# Side-chain edits in a nanobody modelled against bacterial 5-hydroxyisourate hydrolase

Target, 5-hydroxyisourate hydrolase: MGKLTTHVLDTANGKPGTNIIISLYQRTDSGSTLIKSTTTNHDGRTDEPLLEGQSLTAGKYELVFETAQYFRAIGVEVDEIPFLDDVVIRFGLNNTEQHYHVPLLVSPYSFSTYRGS

Starting nanobody (VHH): QVQLVESGGGVVQPGRSLRLSCAASGFTSYSYLEGWYRQAPGKQRELVASIITGSGGIYYADSVKGRFTISRDNSKNTMYLQMNSLKPEDTAVYYCAKVVVPSPDDMEMVWGQGTQVTVSS

Computed backbone of the complex, before any changes:
């Protein structure tokens, strides 16, 4: 059974990125459509997959992580206009029976992602 | 599993230098970020310097920029932190860490046990 998952690690503080707002959009020719909004849990994961089963369809997608809000909330000093604001990852899903893992390693000044499974 | 062992800590006077080493041993796993963190008494652990494995991008905290240099020796599977012009504010336990992928849908930080750096006159 295919699914889409994520996991956020706060590399500035060396801990899971907890209570980060994540929005998943499907991209179409006319724009982006919000599929769901959620937050990360204690482990920096979502309690449920972002997509699974019939909701996992082939297409173009976008994840938006509200990372600047997170760093402010935990007391990290960021500028009034943060260098990294929201972090946006655009990606594609093809095989609906695969597990797609799209994690985020983030600090106020850099981020990385990769395709896990 | 990967094990990390720090060495090179000690007690030094302000203005002096130390070089920390982080040797990795055990079975190899993928690493996406490697770095040095420190924790002073009563404070939160903070990232001091890091290397992103793929791009090779290097980050330094503002408090150490220009004084500390992070580097790797891949042939020895060892990461280094050269700490120059040390200040009393650099006193902390220094930890090396790696972000690894222990299973297909997981990532985690692996930590060393830490090495004490004390800067005092």
């Amino acid at each position: 059974m295919g699914k889409l998952t994520t996991h956020v690690l706060d590399t500035a503080n060396g801990k899971p990125g907890t209570n980060i707002i994540i929005s998943l959009y499907q991209r179409t020719d006319s724009g982006s459509t919000l599929i769901k909004s959620t937050t990360t849990n204690h482990d920096g994961r979502t309690d449920e997959p972002l997509l699974e089963g019939q909701s996992l369809t082939a297409g173009k997608y976008e994840l938006v992580f509200e990372t600047a809000q997170y760093f402010r909330a935990i007391g990290v000093e960021v500028d009034e206009i943060p260098f990294l604001d929201d972090v946006v990852i655009r990606f594609g899903l093809n095989n609906t029976e695969q597990h797609y893992h799209v994690p985020l390693l983030v600090s106020p000044y850099s981020f990385s992602t990769y395709r896990g499974s | 599993q990967v094990q990390l062992v720090e060495s090179g800590g000690g007690v030094v006077q302000p203005g002096r230098s130390l070089r920390l080493s982080c040797a990795a041993s055990g079975f190899t796993s993928y690493s996406y970020l490697e770095g040095w963190y420190r924790q002073a008494p009563g404070k939160q652990r903070e990232l001091v310097a890091s290397i992103i494995t793929g791009s090779g991008g290097i980050y330094y905290a503002d408090s150490v920029k220009g004084r500390f240099t992070i580097s790797r020796d891949n042939s020895k599977n060892t990461m280094y932190l050269q700490m120059n012009s040390l200040k009393p504010e650099d006193t902390a336990v220094y930890y090396c860490a790696k972000v690894v992928v222990p299973s297909p849908d997981d990532m985690e930080m692996v930590w060393g046990q830490g090495t004490q750096v004390t800067v005092s006159s």

The site on the target comprises His7, the strand and loop residues from Leu9 to Lys15, Arg45 in a separate loop, and C-terminal strand and loop residues between His99 and Ser117. Both chains are numbered sequentially, without an antibody numbering scheme. All structures and effects on binding are computed, not measured. Each edit is made in the best nanobody so far, called the template, which is initially the starting sequence.

## 1. Met109→Ser

Met109→Ser in CDR3 gives a predicted loss in binding. Neither the starting nanobody nor this design can be placed reliably on the target, so contacts offer no explanation. Met109 stays.

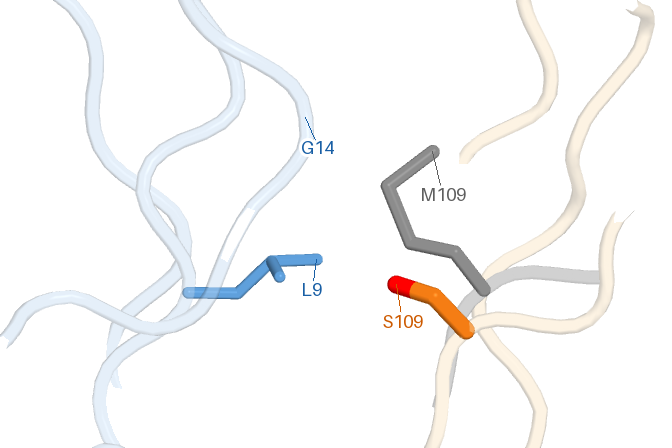
Met109→Ser near target Leu9 and Gly14, with the old side chain in gray, the new one in orange and target residues in blue. These views use one predicted model apiece and draw its polar contacts as dashes; some don't hold up in repeat predictions, and the text doesn't count them.

## 2. Asp106→Ser

Asp106→Ser in CDR3 leaves predicted binding about the same. The nanobody's placement is uncertain with or without the carboxylate, and the template keeps Asp106.

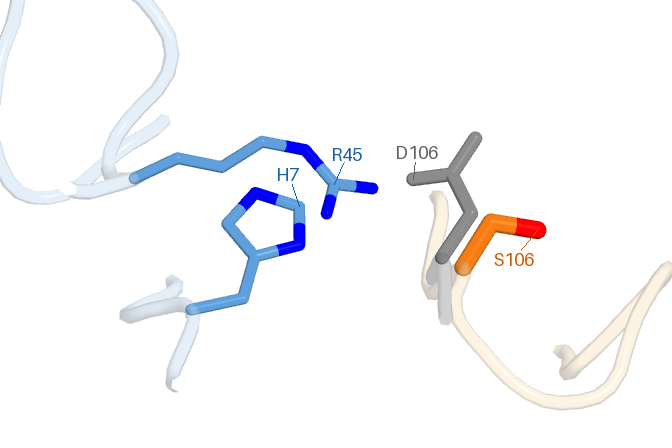
Asp106→Ser beside target His7 and Arg45.

## 3. Leu33→Ser

With Leu33→Ser in CDR1, the design is expected to be a weaker binder. The loss of hydrophobic bulk may matter, but there is no dependable complex in which to check this. The edit is dropped.

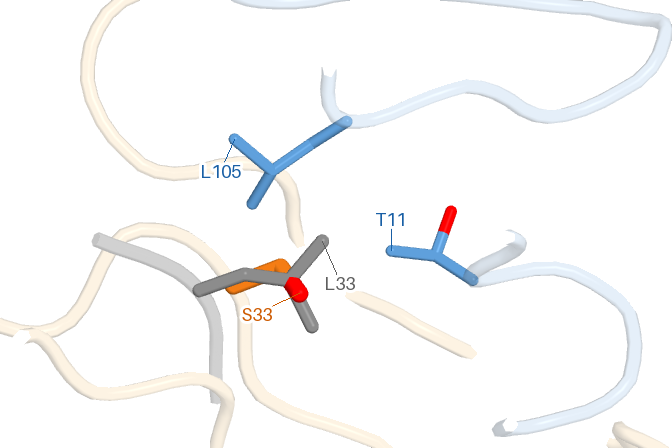
Leu33→Ser with target Thr11 and Leu105.

## 4. Met107→Glu

Met107→Glu in CDR3 brings a predicted gain. The nanobody now adopts a defined position, in which Glu107 hydrogen-bonds to target His7, His101 and Tyr114 and rests against Pro103 and Tyr114. A carboxylate can accept several hydrogen bonds at once, which probably suits this cluster of imidazole and hydroxyl groups better than a thioether does. This design becomes the template.

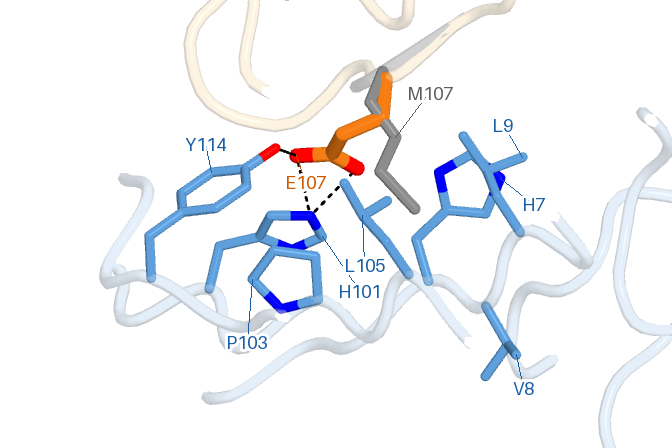
Met107→Glu among target residues including His7, His101, Pro103 and Tyr114.

## 5. Val99→Thr

Val99→Thr in CDR3 causes a large predicted loss. Val99 lies against target Leu105, whereas the threonine design has no reliable placement. The two side chains are nearly the same size, so the likely cost is a hydroxyl in a nonpolar contact. Val99 is retained.

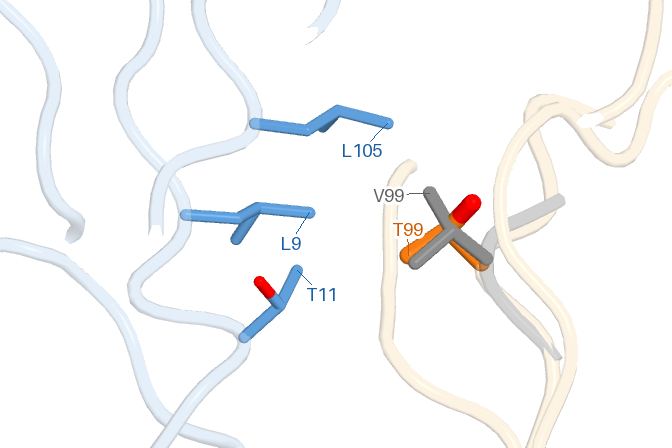
Val99→Thr laid onto the template's pose, with target Leu9, Thr11 and Leu105.

## 6. Leu33→Arg

The Leu33→Arg design is expected to be a much weaker binder. In the template, Leu33 touches target Thr11; with arginine, the binding mode becomes uncertain. A long, charged side chain is probably hard to accommodate where leucine packs, and the edit is discarded.

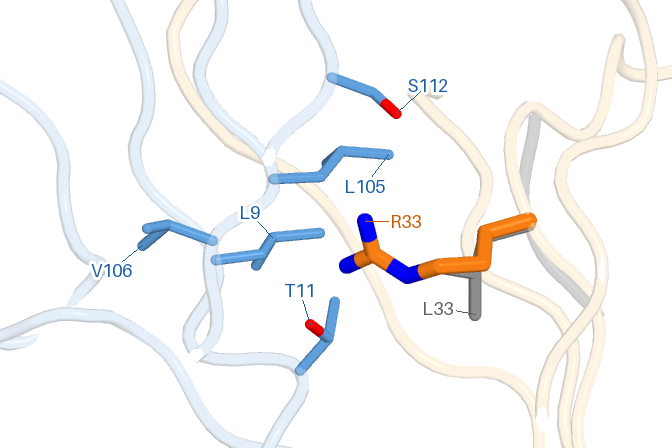
Leu33→Arg superimposed on the template's pose, near target residues including Leu9, Thr11 and Leu105.

## 7. Asp106→Glu

Asp106→Glu makes little difference to predicted binding. Either acid forms a salt bridge with target Arg45, suggesting that the pairing tolerates an extra methylene. Nanobody Glu107 also picks up packing against target His101, without evident benefit. The template is unchanged.

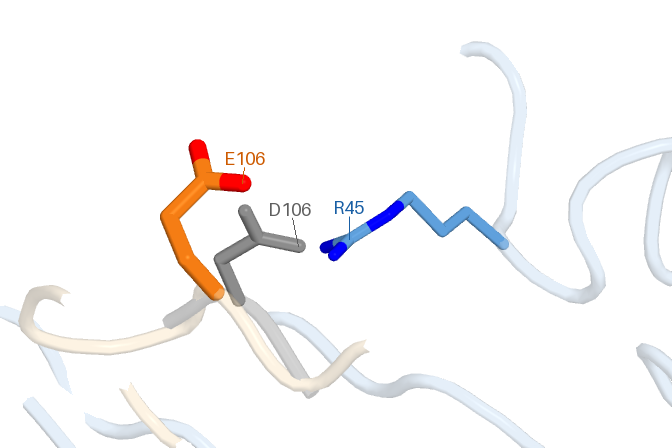
Asp106→Glu next to target Arg45.

## 8. Pro104→Gln

Pro104→Gln in CDR3 is predicted to be roughly neutral. Proline contacts target Ser117 and shares a main-chain hydrogen bond with it, while glutamine only grazes His99. Elsewhere, a main-chain hydrogen bond appears between framework Leu47 and target Ala12. These changes may offset each other, or each may be worth little. Pro104 stays.

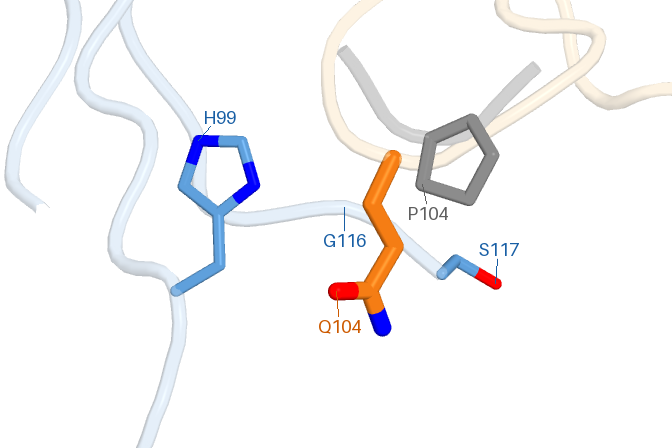
Pro104→Gln with target His99, Gly116 and Ser117.

## 9. Glu107→Asn

Glu107→Asn results in a predicted loss. The defined complex, with its hydrogen bonds to target His7, His101 and Tyr114, gives way to an uncertain one. Asparagine is polar but shorter and uncharged, so reach, charge or both appear to matter. The template keeps Glu107.

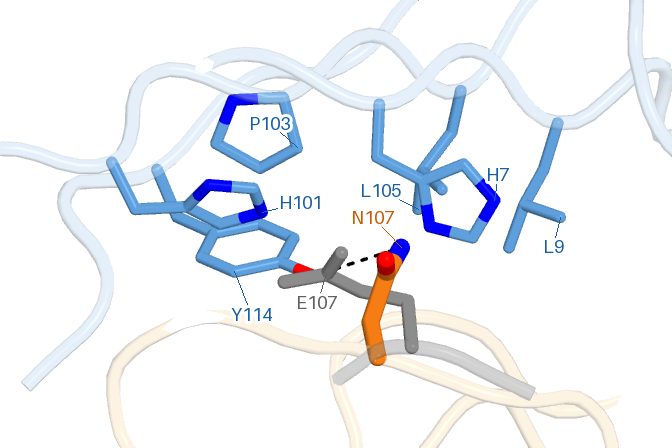
Glu107→Asn facing target His7, His101, Tyr114 and their neighbours.

## 10. Tyr59→Phe

With Tyr59→Phe in CDR2, the design is expected to bind about as well as the template. Both rings lie against target Tyr109, so the hydroxyl seems dispensable. The main-chain bond from nanobody Leu47 to target Ala12 appears again, but the edit is not carried forward.

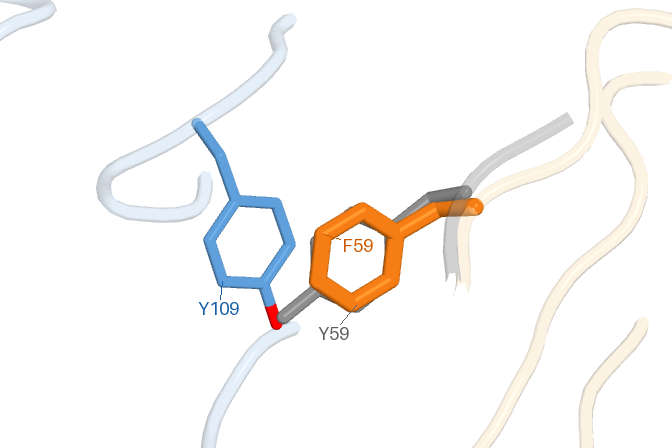
Tyr59→Phe beside target Tyr109.

## 11. Met109→Phe

Met109→Phe produces a large predicted gain. Methionine contacts only target Gly14, whereas phenylalanine spans Leu9, Thr11, Gly14 and Lys15. Glycine leaves the backbone accessible, and a flat, rigid ring plausibly covers both this surface and the nonpolar parts of nearby side chains. Nanobody Leu47 also bonds to the backbone of target Ala12, though it does so in two neutral designs as well. Phe109 joins Glu107 in the template.

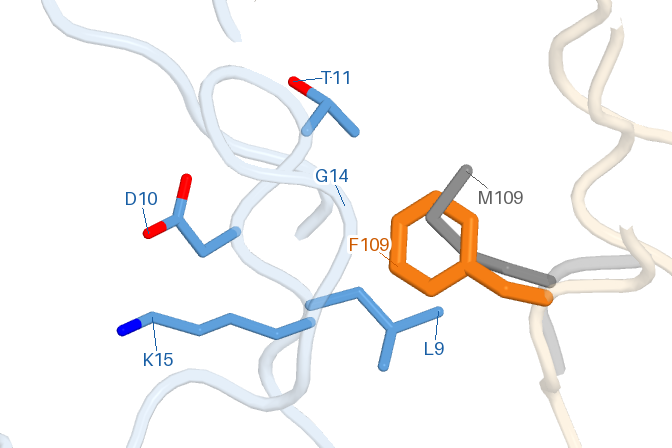
Met109→Phe with target Leu9, Asp10, Thr11, Gly14 and Lys15.

## 12. Phe109→Leu

Phe109→Leu is expected to make a much weaker binder. Leucine still meets target Gly14 and Lys15 but no longer reaches Leu9 or Thr11. Hydrophobicity alone therefore seems insufficient without the breadth of the ring. Phe109 is kept.

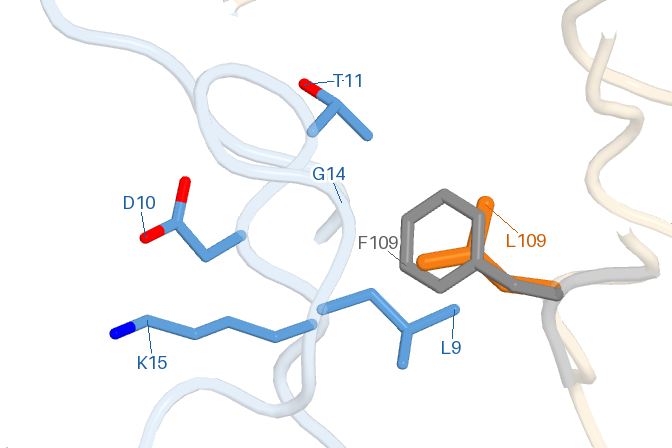
Phe109→Leu beside target Leu9, Asp10, Thr11, Gly14 and Lys15.

## 13. Asp105→Lys

For Asp105→Lys in CDR3, the outcome is a predicted loss. Asp105 hydrogen-bonds to target His99, sits against His99 and His101, and bonds to Arg45 through its own backbone. Lysine keeps only a glancing contact with His101. A longer, positive side chain probably fits poorly among these histidines and the arginine, and Asp105 remains.

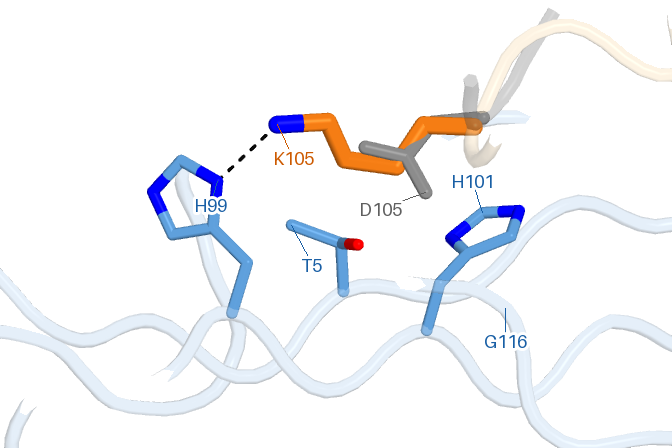
Asp105→Lys with target Thr5, His99, His101 and Gly116.

## 14. Phe109→Tyr

Phe109→Tyr leads to a large predicted loss. Phenylalanine covers target Leu9, Thr11, Gly14 and Lys15, yet one added hydroxyl leaves the nanobody without a trustworthy placement. The hydroxyl may lack room or a hydrogen-bond partner, although no contacts are available to confirm either. The template is unchanged.

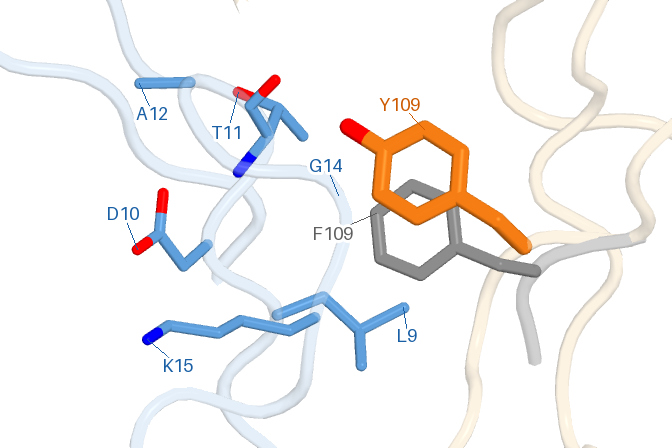
Phe109→Tyr overlaid on the template's pose, with target Leu9 to Ala12, Gly14 and Lys15.

## 15. Glu107→Val

The Glu107→Val design is expected to be a weaker binder. Valine touches target His7 and Leu9 and bonds to His7 through its backbone, but cannot replace the side-chain hydrogen bonds to His7, His101 and Tyr114. Nanobody Asp105 also loses its packing against target His101, which may add to the cost. The edit is dropped.

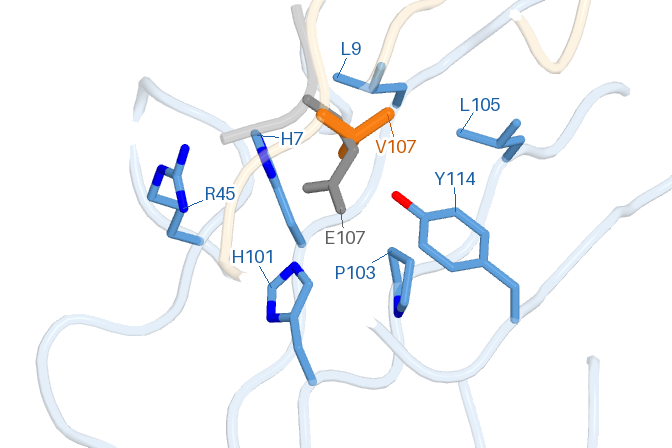
Glu107→Val among target residues including His7, Leu9, His101 and Tyr114.

## 16. Glu107→Met

Glu107→Met, which restores the starting residue, gives a predicted loss. With Phe109 present, the complex stays defined, and methionine nestles against target His7, Leu9, Pro103, Leu105 and Tyr114. This broad packing apparently does not make up for the missing hydrogen bonds. Glu107 stays.

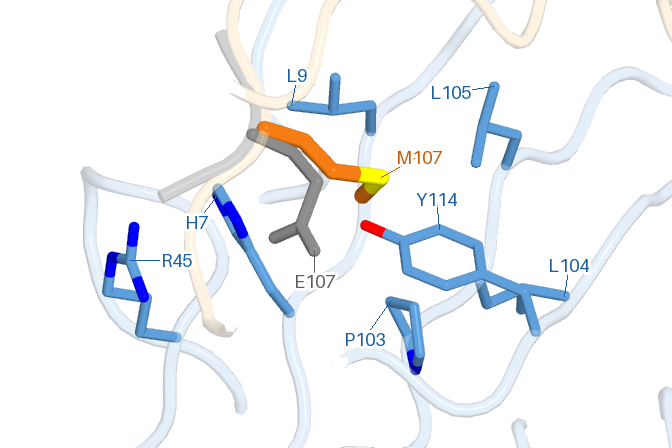
Glu107→Met with target residues including His7, Leu9, Pro103, Leu105 and Tyr114.

## 17. Leu33→Trp

With Leu33→Trp, the design is expected to be a stronger binder. Tryptophan preserves the contact with target Thr11 and extends to Leu105. Nanobody Ile52 now meets target Ser112, while the main-chain bond between nanobody Leu47 and target Ala12 disappears. Taken with the serine and arginine results, this suggests that position 33 benefits from a large hydrophobic surface. Trp33 is carried forward.

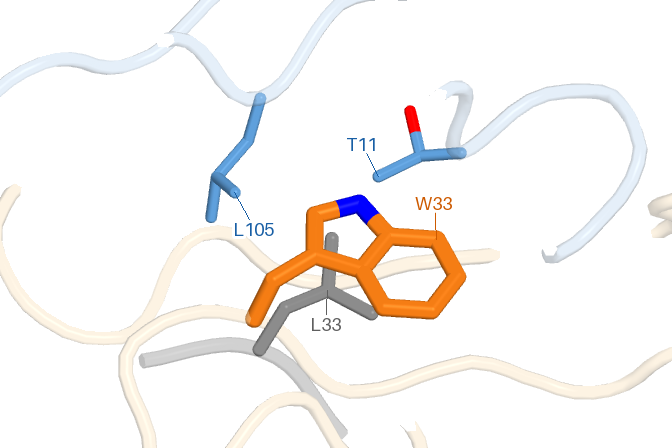
Leu33→Trp beside target Thr11 and Leu105.

## Final design and interface preferences

The best design carries Leu33→Trp/Met107→Glu/Met109→Phe. Its interface is modelled with confidence, and it is expected to be a much stronger binder than the starting nanobody.

Final sequence: QVQLVESGGGVVQPGRSLRLSCAASGFTSYSYWEGWYRQAPGKQRELVASIITGSGGIYYADSVKGRFTISRDNSKNTMYLQMNSLKPEDTAVYYCAKVVVPSPDDEEFVWGQGTQVTVSS

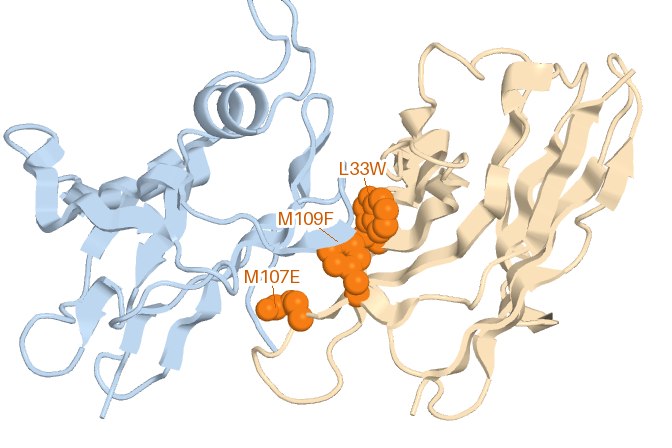
The whole final complex, with the target in pale blue, the nanobody in pale orange and side chains that differ from the start as orange spheres.

On the polar part of the site, the predictions favor an acidic CDR3. Glu107 engages target His7, His101 and Tyr114 and is preferred to asparagine, valine or methionine. Asp105 engages target His99 and is preferred to lysine. Either acid at position 106 pairs with target Arg45, although the value of that bridge is unresolved, since serine is tested only in a template of uncertain placement.

Around target Leu9, Thr11, Gly14 and Leu105, the predictions favor hydrophobic nanobody residues of particular shapes: phenylalanine at 109, valine at 99 and tryptophan at 33. Nanobody Tyr32, Tyr37, Leu47, Ile52 and Trp111 add contacts whose importance is untested, while positions 59 and 104 tolerate the one substitution tried at each. The edits most to be avoided, judging by the predicted losses, all affect the hydrophobic contacts: a hydroxyl at 99 or 109, arginine at 33, or a smaller aliphatic side chain in place of the ring at 109.